The starting design is a nanobody modelled against a YqcC-like domain-containing protein from Gammaproteobacteria. Its CDR3 settles into an aromatic patch, CDR1 rests against a neighbouring helix, and CDR2 reaches acidic loops with positively charged side chains.

Target: MTLHDSVRDRLRAIEALLRETEHWQETAPDSSAFASDKPFCLDTLEPLEWLQWVLIPRMHQLLESGQPLPQNFAVAPYYEMALDQAHPVRESMLAELLLLDALFAGEQA

Starting nanobody: QLQLVESGGGLVQAGGSMRLSCAASRNIDSYLVGWHRQAPGKQRELVAKIRLGSTRYADSVKGRFTISRDNTKNTVYLQMNSLKVEDTAVYYCAASGIFESRPYWGQGTQVTVSS

This is the structural model for those sequences.
């Protein structure tokens, strides 16, 4: 299994978790949420919305283009602070995000 | 690199108020910022966190502490009211950015609440 296949599998698992926990939105947020002048719309999207509407599509685009995956990729540390300790999906989502991050830790560093 | 400097700590009488500041060396609009504290012999614990659009608090400080942000000054504040001796700790500011493998931490500011 290639690195790209492993990344794709992690993105699909994250999508599945969002769907199973009813956090996958069928309609995009208002267009104003994507008009942010801040990096990556983190100021206008809720943390789980950001996974669905920014992270997952951008990563699939990189995978489909065949371009090298980014080095120093890490999203789990942000979500450790962003998801409340009582959040029902916190532990499951952090586990998936840690698996995704681990694919980018690379022995080639 | 991002540097965080806490200020505003000191000695305060129980029932009193104090405001802590966390000044960032550059823009932190896209960062999740939190105040943590560590009392002697205890583990560091989250007190409050702020992201644009939401704030969250530990149960022990709800109704007494307020976190706020002034993006024009790259500064996050912790307003602490109705202080208790149990609030005595070193208070740390932390900032976590997406795609960054570790949060940035300040050096801390001491808050001592006397009875």
């Amino acid at each position: 299994m290639t690195l790209h296949d492993s990344v794709r599998d992690r993105l699909r698992a994250i999508e599945a978790l969002l769907r199973e926990t009813e956090h996958w939105q069928e309609t995009a947020p208002d267009s104003s949420a994507f008009a942010s002048d801040k990096p990556f719309c983190l100021d206008t999207l809720e943390p789980l919305e950001w996974l669905q509407w920014v992270l997952i599509p951008r990563m699939h685009q990189l995978l489909e283009s065949g371009q090298p995956l980014p080095q120093n990729f890490a999203v789990a540390p942000y979500y450790e602070m962003a998801l409340d300790q009582a959040h029902p999906v916190r532990e499951s989502m952090l586990a998936e995000l840690l698996l995704l991050d681990a694919l980018f830790a690379g022995e080639q560093a | 690199q991002l540097q965080l400097v806490e200020s505003g700590g000191g000695l305060v009488q129980a029932g009193g108020s104090m405001r802590l500041s966390c000044a960032a060396s550059r823009n932190i609009d896209s960062y999740l910022v939190g105040w943590h504290r560590q009392a002697p012999g205890k583990q560091r614990e989250l007190v409050a966190k702020i992201r644009l659009g939401s704030t969250r608090y530990a149960d022990s400080v709800k109704g007494r502490f307020t976190i706020s942000r002034d993006n024009t000054k790259n500064t996050v504040y912790l307003q602490m009211n109705s202080l208790k001796v149990e609030d005595t700790a070193v208070y740390y500011c932390a900032a976590s950015g997406i795609f960054e493998s570790r949060p940035y931490w300040g050096q801390g500011t001491q808050v001592t609440v006397s009875s």

Binder residues Ile98 and Phe99 supply much of the packing, while Lys49, Arg51 and Arg56 form salt bridges. Numbering runs sequentially along each chain, without an antibody scheme. Every structure and outcome here is computed, and nothing is measured.

Problem: What happens with R102P in CDR3?

Solution: The variant scores far below the reference, meaning the best design so far, here the start. Binder Arg102 has no lasting target contact, yet with proline no reliable pose emerges. Proline restricts the backbone, so it may distort the loop.

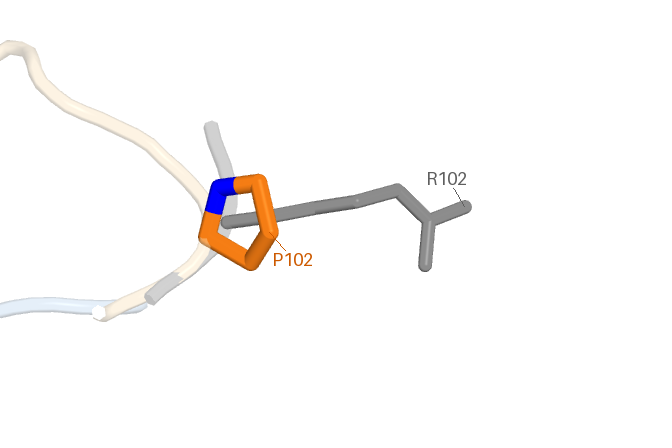
R102P, with no target residue near enough to draw; close-ups show old side chains in gray, new ones in orange and target residues in blue. In every panel, a dashed line is a polar contact in that particular model; the text follows the consensus of the predictions, so the two can differ.

Problem: How does R51L+S96I+S101M fare across CDR2 and CDR3?

Solution: It is far inferior by the score and cannot be placed with confidence. Leucine cannot reproduce binder Arg51's salt bridge to target Glu46 or its hydrogen bond to the Leu45 backbone. Two interface serines also grow, so the blame cannot be assigned.

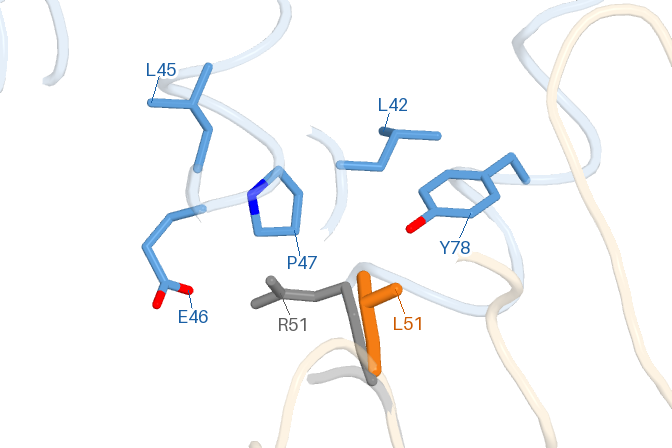
R51L, overlaid on the earlier pose, near target Leu45, Glu46 and Pro47.

Problem: What does G97W do in CDR3?

Solution: It scores below the reference. Binder Gly97 only grazes target Tyr78, and with tryptophan the pose becomes uncertain. The large ring may crowd the loop.

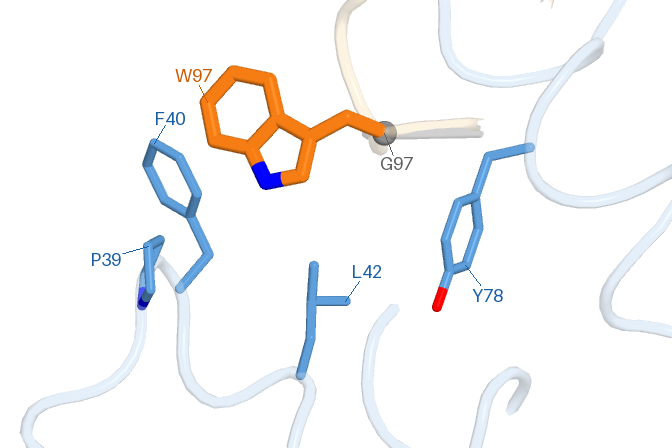
G97W with target Pro39, Phe40, Leu42 and Tyr78.

Problem: Where does L52Y+G97I+I98D land?

Solution: Far below the reference, with no dependable pose. Binder Ile98 normally nestles among target Phe40, Leu42, Trp50, Val75, Tyr78 and Tyr79. Burying a charged aspartate there is probably costly, though the two bulkier replacements may contribute.

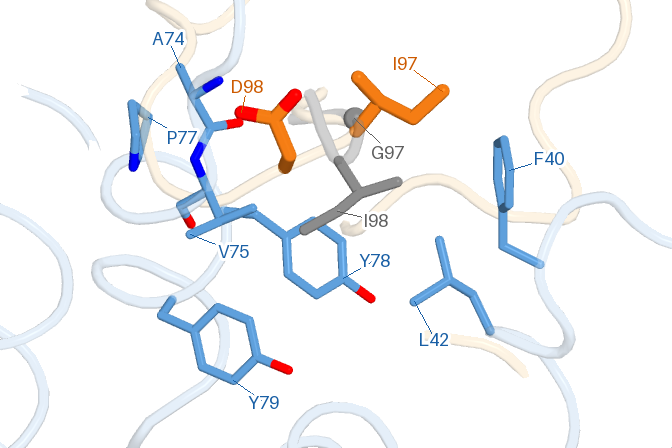
I98D and G97I, overlaid on the earlier pose, near target Phe40, Val75 and Tyr78.

Problem: What about L32V+V33I+I98N, spanning CDR1 and CDR3?

Solution: By the score it is far inferior, and its placement is unresolved. Polar asparagine seems ill suited to the hydrophobic surroundings of binder position 98. Valine also shortens binder Leu32, which lies against target Tyr78, Met81 and Ala82. No edit is isolated here.

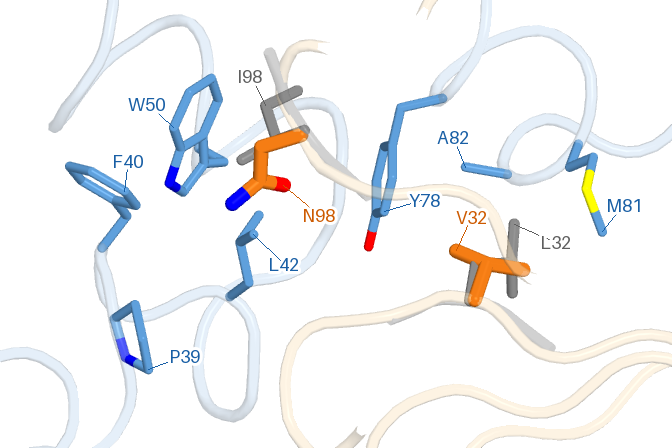
I98N and L32V, overlaid on the earlier pose, near target Trp50, Tyr78 and Met81.

Problem: How does F99L, at the next CDR3 position, compare?

Solution: It scores far below the reference. Binder Phe99 contacts target Phe40, Trp50, Phe73 and Val75, and shares a backbone hydrogen bond with Ala74. Leucine yields no convincing pose, suggesting that the ring's size and shape matter beyond simple hydrophobicity.

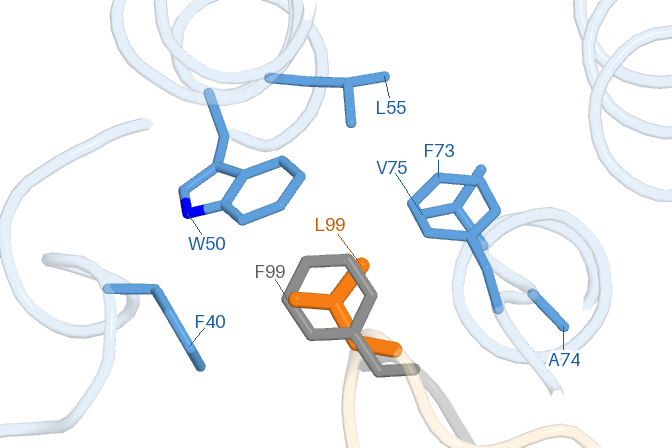
F99L among target Phe40, Trp50, Phe73 and Val75.

Problem: What comes of L32I in CDR1?

Solution: The variant is superior by the score and becomes the reference. Isoleucine meets the same target residues, Tyr78, Met81 and Ala82, but branches closer to the backbone. Target Tyr78 gains a hydrogen bond from binder Arg51 and loses packing from binder Ser96, hinting at a subtly adjusted fit.

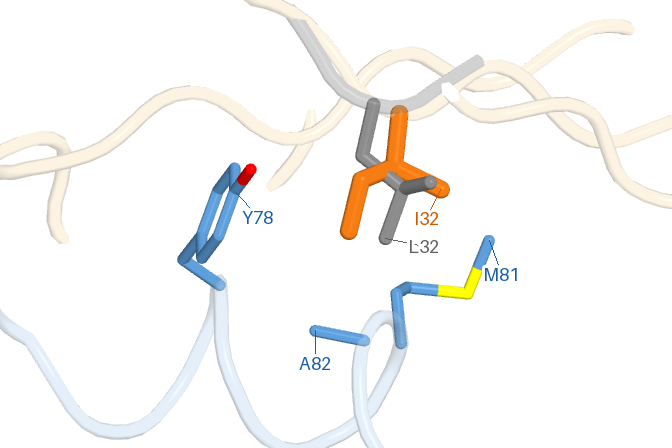
L32I beside target Tyr78, Met81 and Ala82.

Problem: How does R51F play out in CDR2?

Solution: It falls far below the reference. Binder Arg51 hydrogen-bonds to target Tyr78 and the backbone of Leu42 and Leu45, which a phenyl ring cannot do. The nanobody adopts a different pose, with the ring against target Phe40, Ala74 and Pro77.

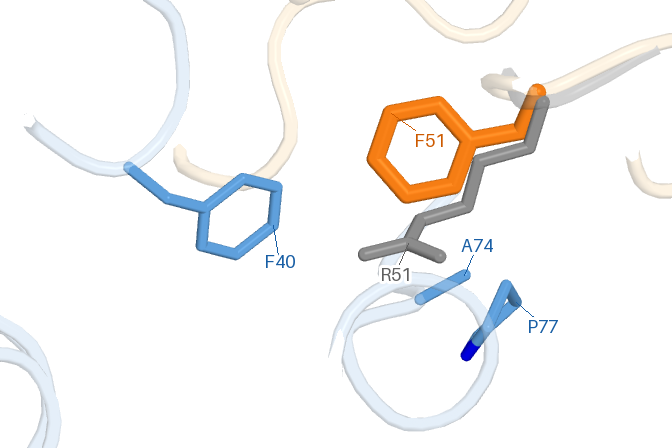
R51F, with the old binder overlaid on the new pose, near target Phe40, Ala74 and Pro77.

Problem: What follows from I32F in CDR1?

Solution: The result is far inferior by the score, with no trustworthy pose. The space beside target Tyr78, Met81 and Ala82 accommodates leucine or isoleucine but may be too tight for a ring.

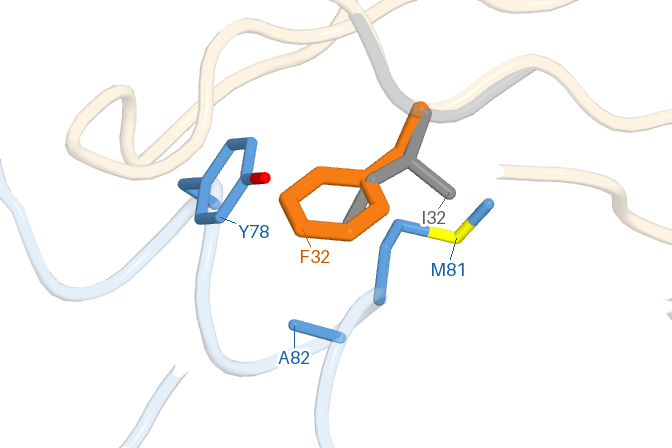
I32F, overlaid on the earlier pose, beside target Tyr78, Met81 and Ala82.

Problem: What does P103I do late in CDR3?

Solution: It scores above the reference and is kept. Binder Pro103 has no persistent target contact, whereas isoleucine reaches target Pro77, Glu80 and Met81. Binder Ala94 now meets that methionine too. Broader coverage of the helix plausibly explains the gain.

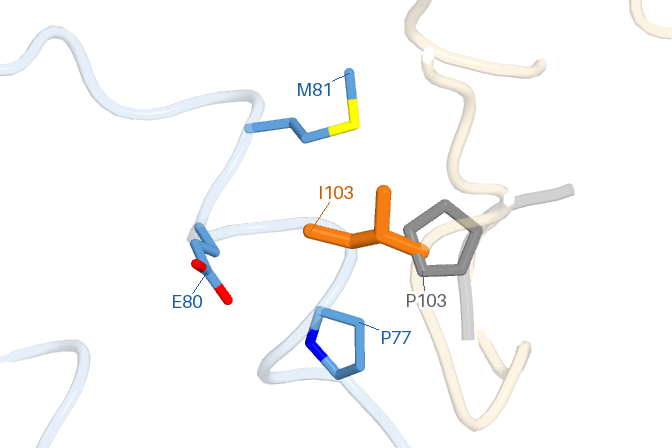
P103I with target Pro77, Glu80 and Met81.

Problem: How does L52G+S54R+S96A compare?

Solution: It is superior by the score, and all three edits carry forward. Unlike the serine it replaces, binder Arg54 forms a salt bridge with target Glu46 and a hydrogen bond to the Thr44 backbone. Binder Ser30 also picks up target Pro39.

These gains may outweigh two losses: binder Gly52 only brushes target Asp43, where leucine packed, and binder Ala96 gives up a hydrogen bond to target Tyr78's backbone while staying against Met81. No edit can take sole credit.

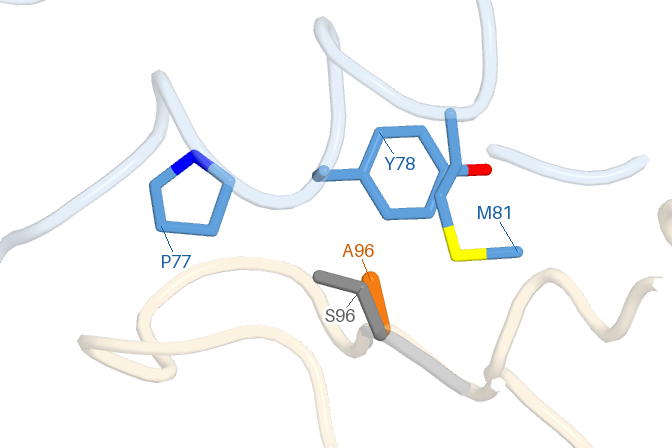
S96A beside target Pro77, Tyr78 and Met81.

Problem: What is the effect of G97A+I98L in CDR3?

Solution: The pair scores above the reference and is retained. Binder Ala97, like glycine, just skims target Tyr78. Binder Leu98 keeps target Trp50, Val75 and Tyr78 while trading Leu42 for Phe40. Binder Arg51 takes up packing against target Leu42, and binder Arg54 bonds to target Asp43's backbone. Staying hydrophobic at 98 probably permits this repacking.

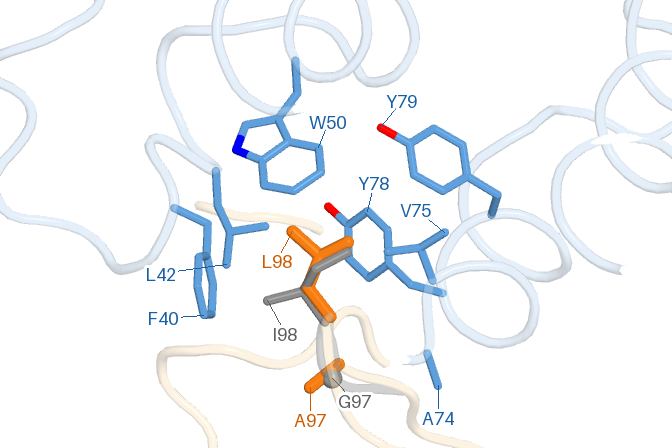
I98L and G97A among target Phe40, Leu42, Trp50, Val75 and Tyr78.

Problem: Where does V33I+A96M+A97I land?

Solution: Far below the reference. Binder Met96 adds target Pro77 and Tyr78, and binder Asp29 pairs with target Lys38, while both isoleucines make only glancing contact. Binder Arg51, Arg54 and Ala94 each lose an interaction, so the combined bulk may shift the fit.

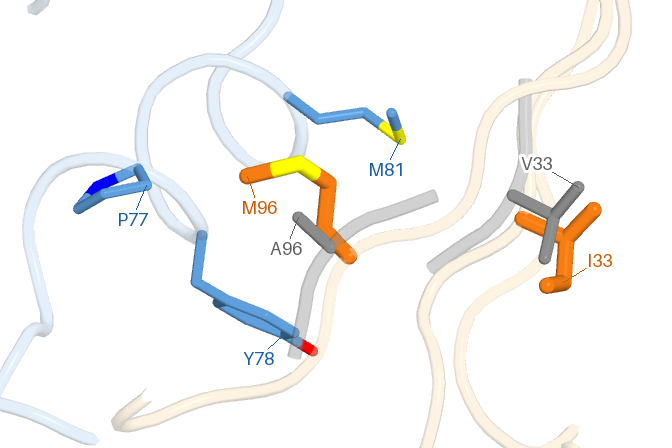
A96M and V33I near target Pro77, Tyr78 and Met81.

Problem: What happens when I32L+R51L+A97G changes all three CDRs?

Solution: The variant is inferior by the score. The two reversions keep their contacts. Binder Leu51 lies against target Pro39, Leu42 and Asp43 but lacks arginine's hydrogen bonds and salt bridge. Binder Leu98 and Phe99 both lose target Phe40, and the latter also loses target Trp50, so polar and packing losses may both count.

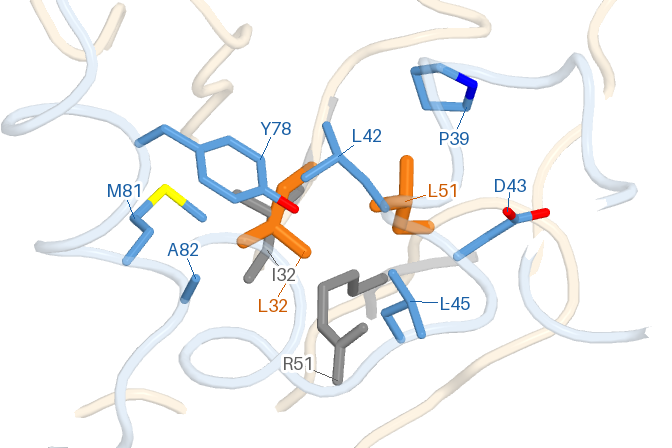
R51L and I32L with target Pro39, Leu42, Asp43, Tyr78 and Met81.

Problem: How does G52K fare in CDR2?

Solution: It scores below the reference. Lysine packs against target Asp43 but brings its positive charge near target Lys38. That repulsion may contribute, as may the contacts lost by binder Ser30, Arg51 and Arg54.

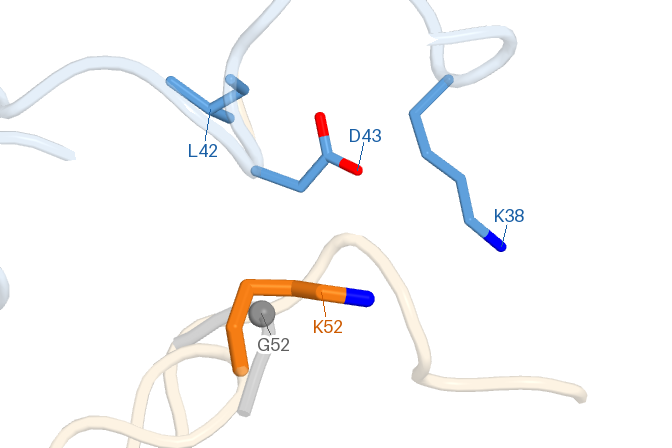
G52K near target Lys38, Leu42 and Asp43.

Problem: What does G52I+R54K+R56P do to CDR2?

Solution: By the score, it is inferior. Binder Ile52 adds packing against target Lys38 and Asp43. Binder Lys54 keeps the salt bridge to target Glu46 but drops the Asp43 backbone bond, and proline removes the bridge to target Asp84. Binder Arg51 loses contacts as well. The thinner polar network is a likely cause.

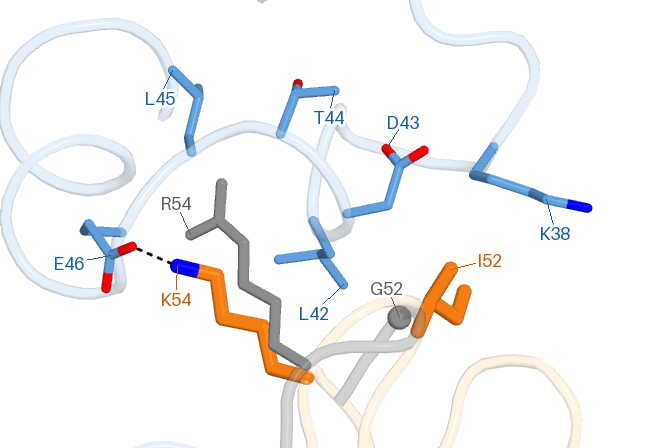
R54K and G52I with target Lys38, Asp43 and Glu46.

The best design overall is L32I+L52G+S54R+S96A+G97A+I98L+P103I, which scores far above the start and has a confidently predicted interface.

Final nanobody: QLQLVESGGGLVQAGGSMRLSCAASRNIDSYIVGWHRQAPGKQRELVAKIRGGRTRYADSVKGRFTISRDNTKNTVYLQMNSLKVEDTAVYYCAAAALFESRIYWGQGTQVTVSS

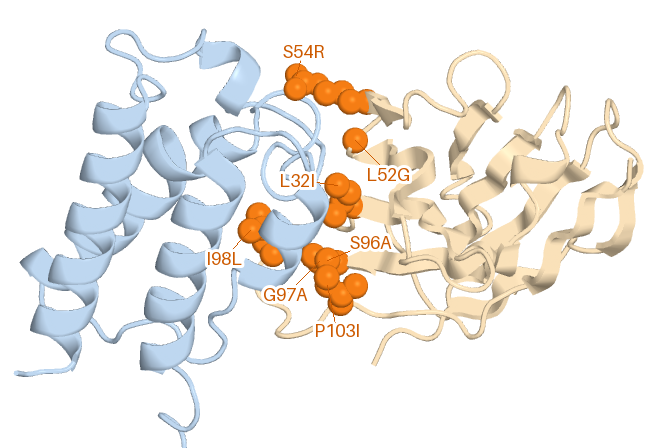
The final complex, with the target pale blue, the binder pale orange and side chains that differ from the start as orange spheres.

Against this target, the predictions favor a hydrophobic centre: binder Leu98 and aromatic Phe99 against target Phe40, Trp50 and Val75, with binder Ile32 and Ile103 covering the helix around target Met81. Beside it, they favor positive side chains that also donate hydrogen bonds, with binder Arg51 and Arg54 engaging target Glu46 and the nearby backbone, and binder Lys49 and Arg56 pairing with target Asp84.

Small residues appear to suit binder positions 52, 96 and 97, although much of that evidence comes from combined edits. The predictions disfavor a ring at 32, lysine at 52, tryptophan at 97, leucine at 99, proline at 102 and hydrophobic replacements for Arg51, and they probably disfavor a polar side chain at 98 as well.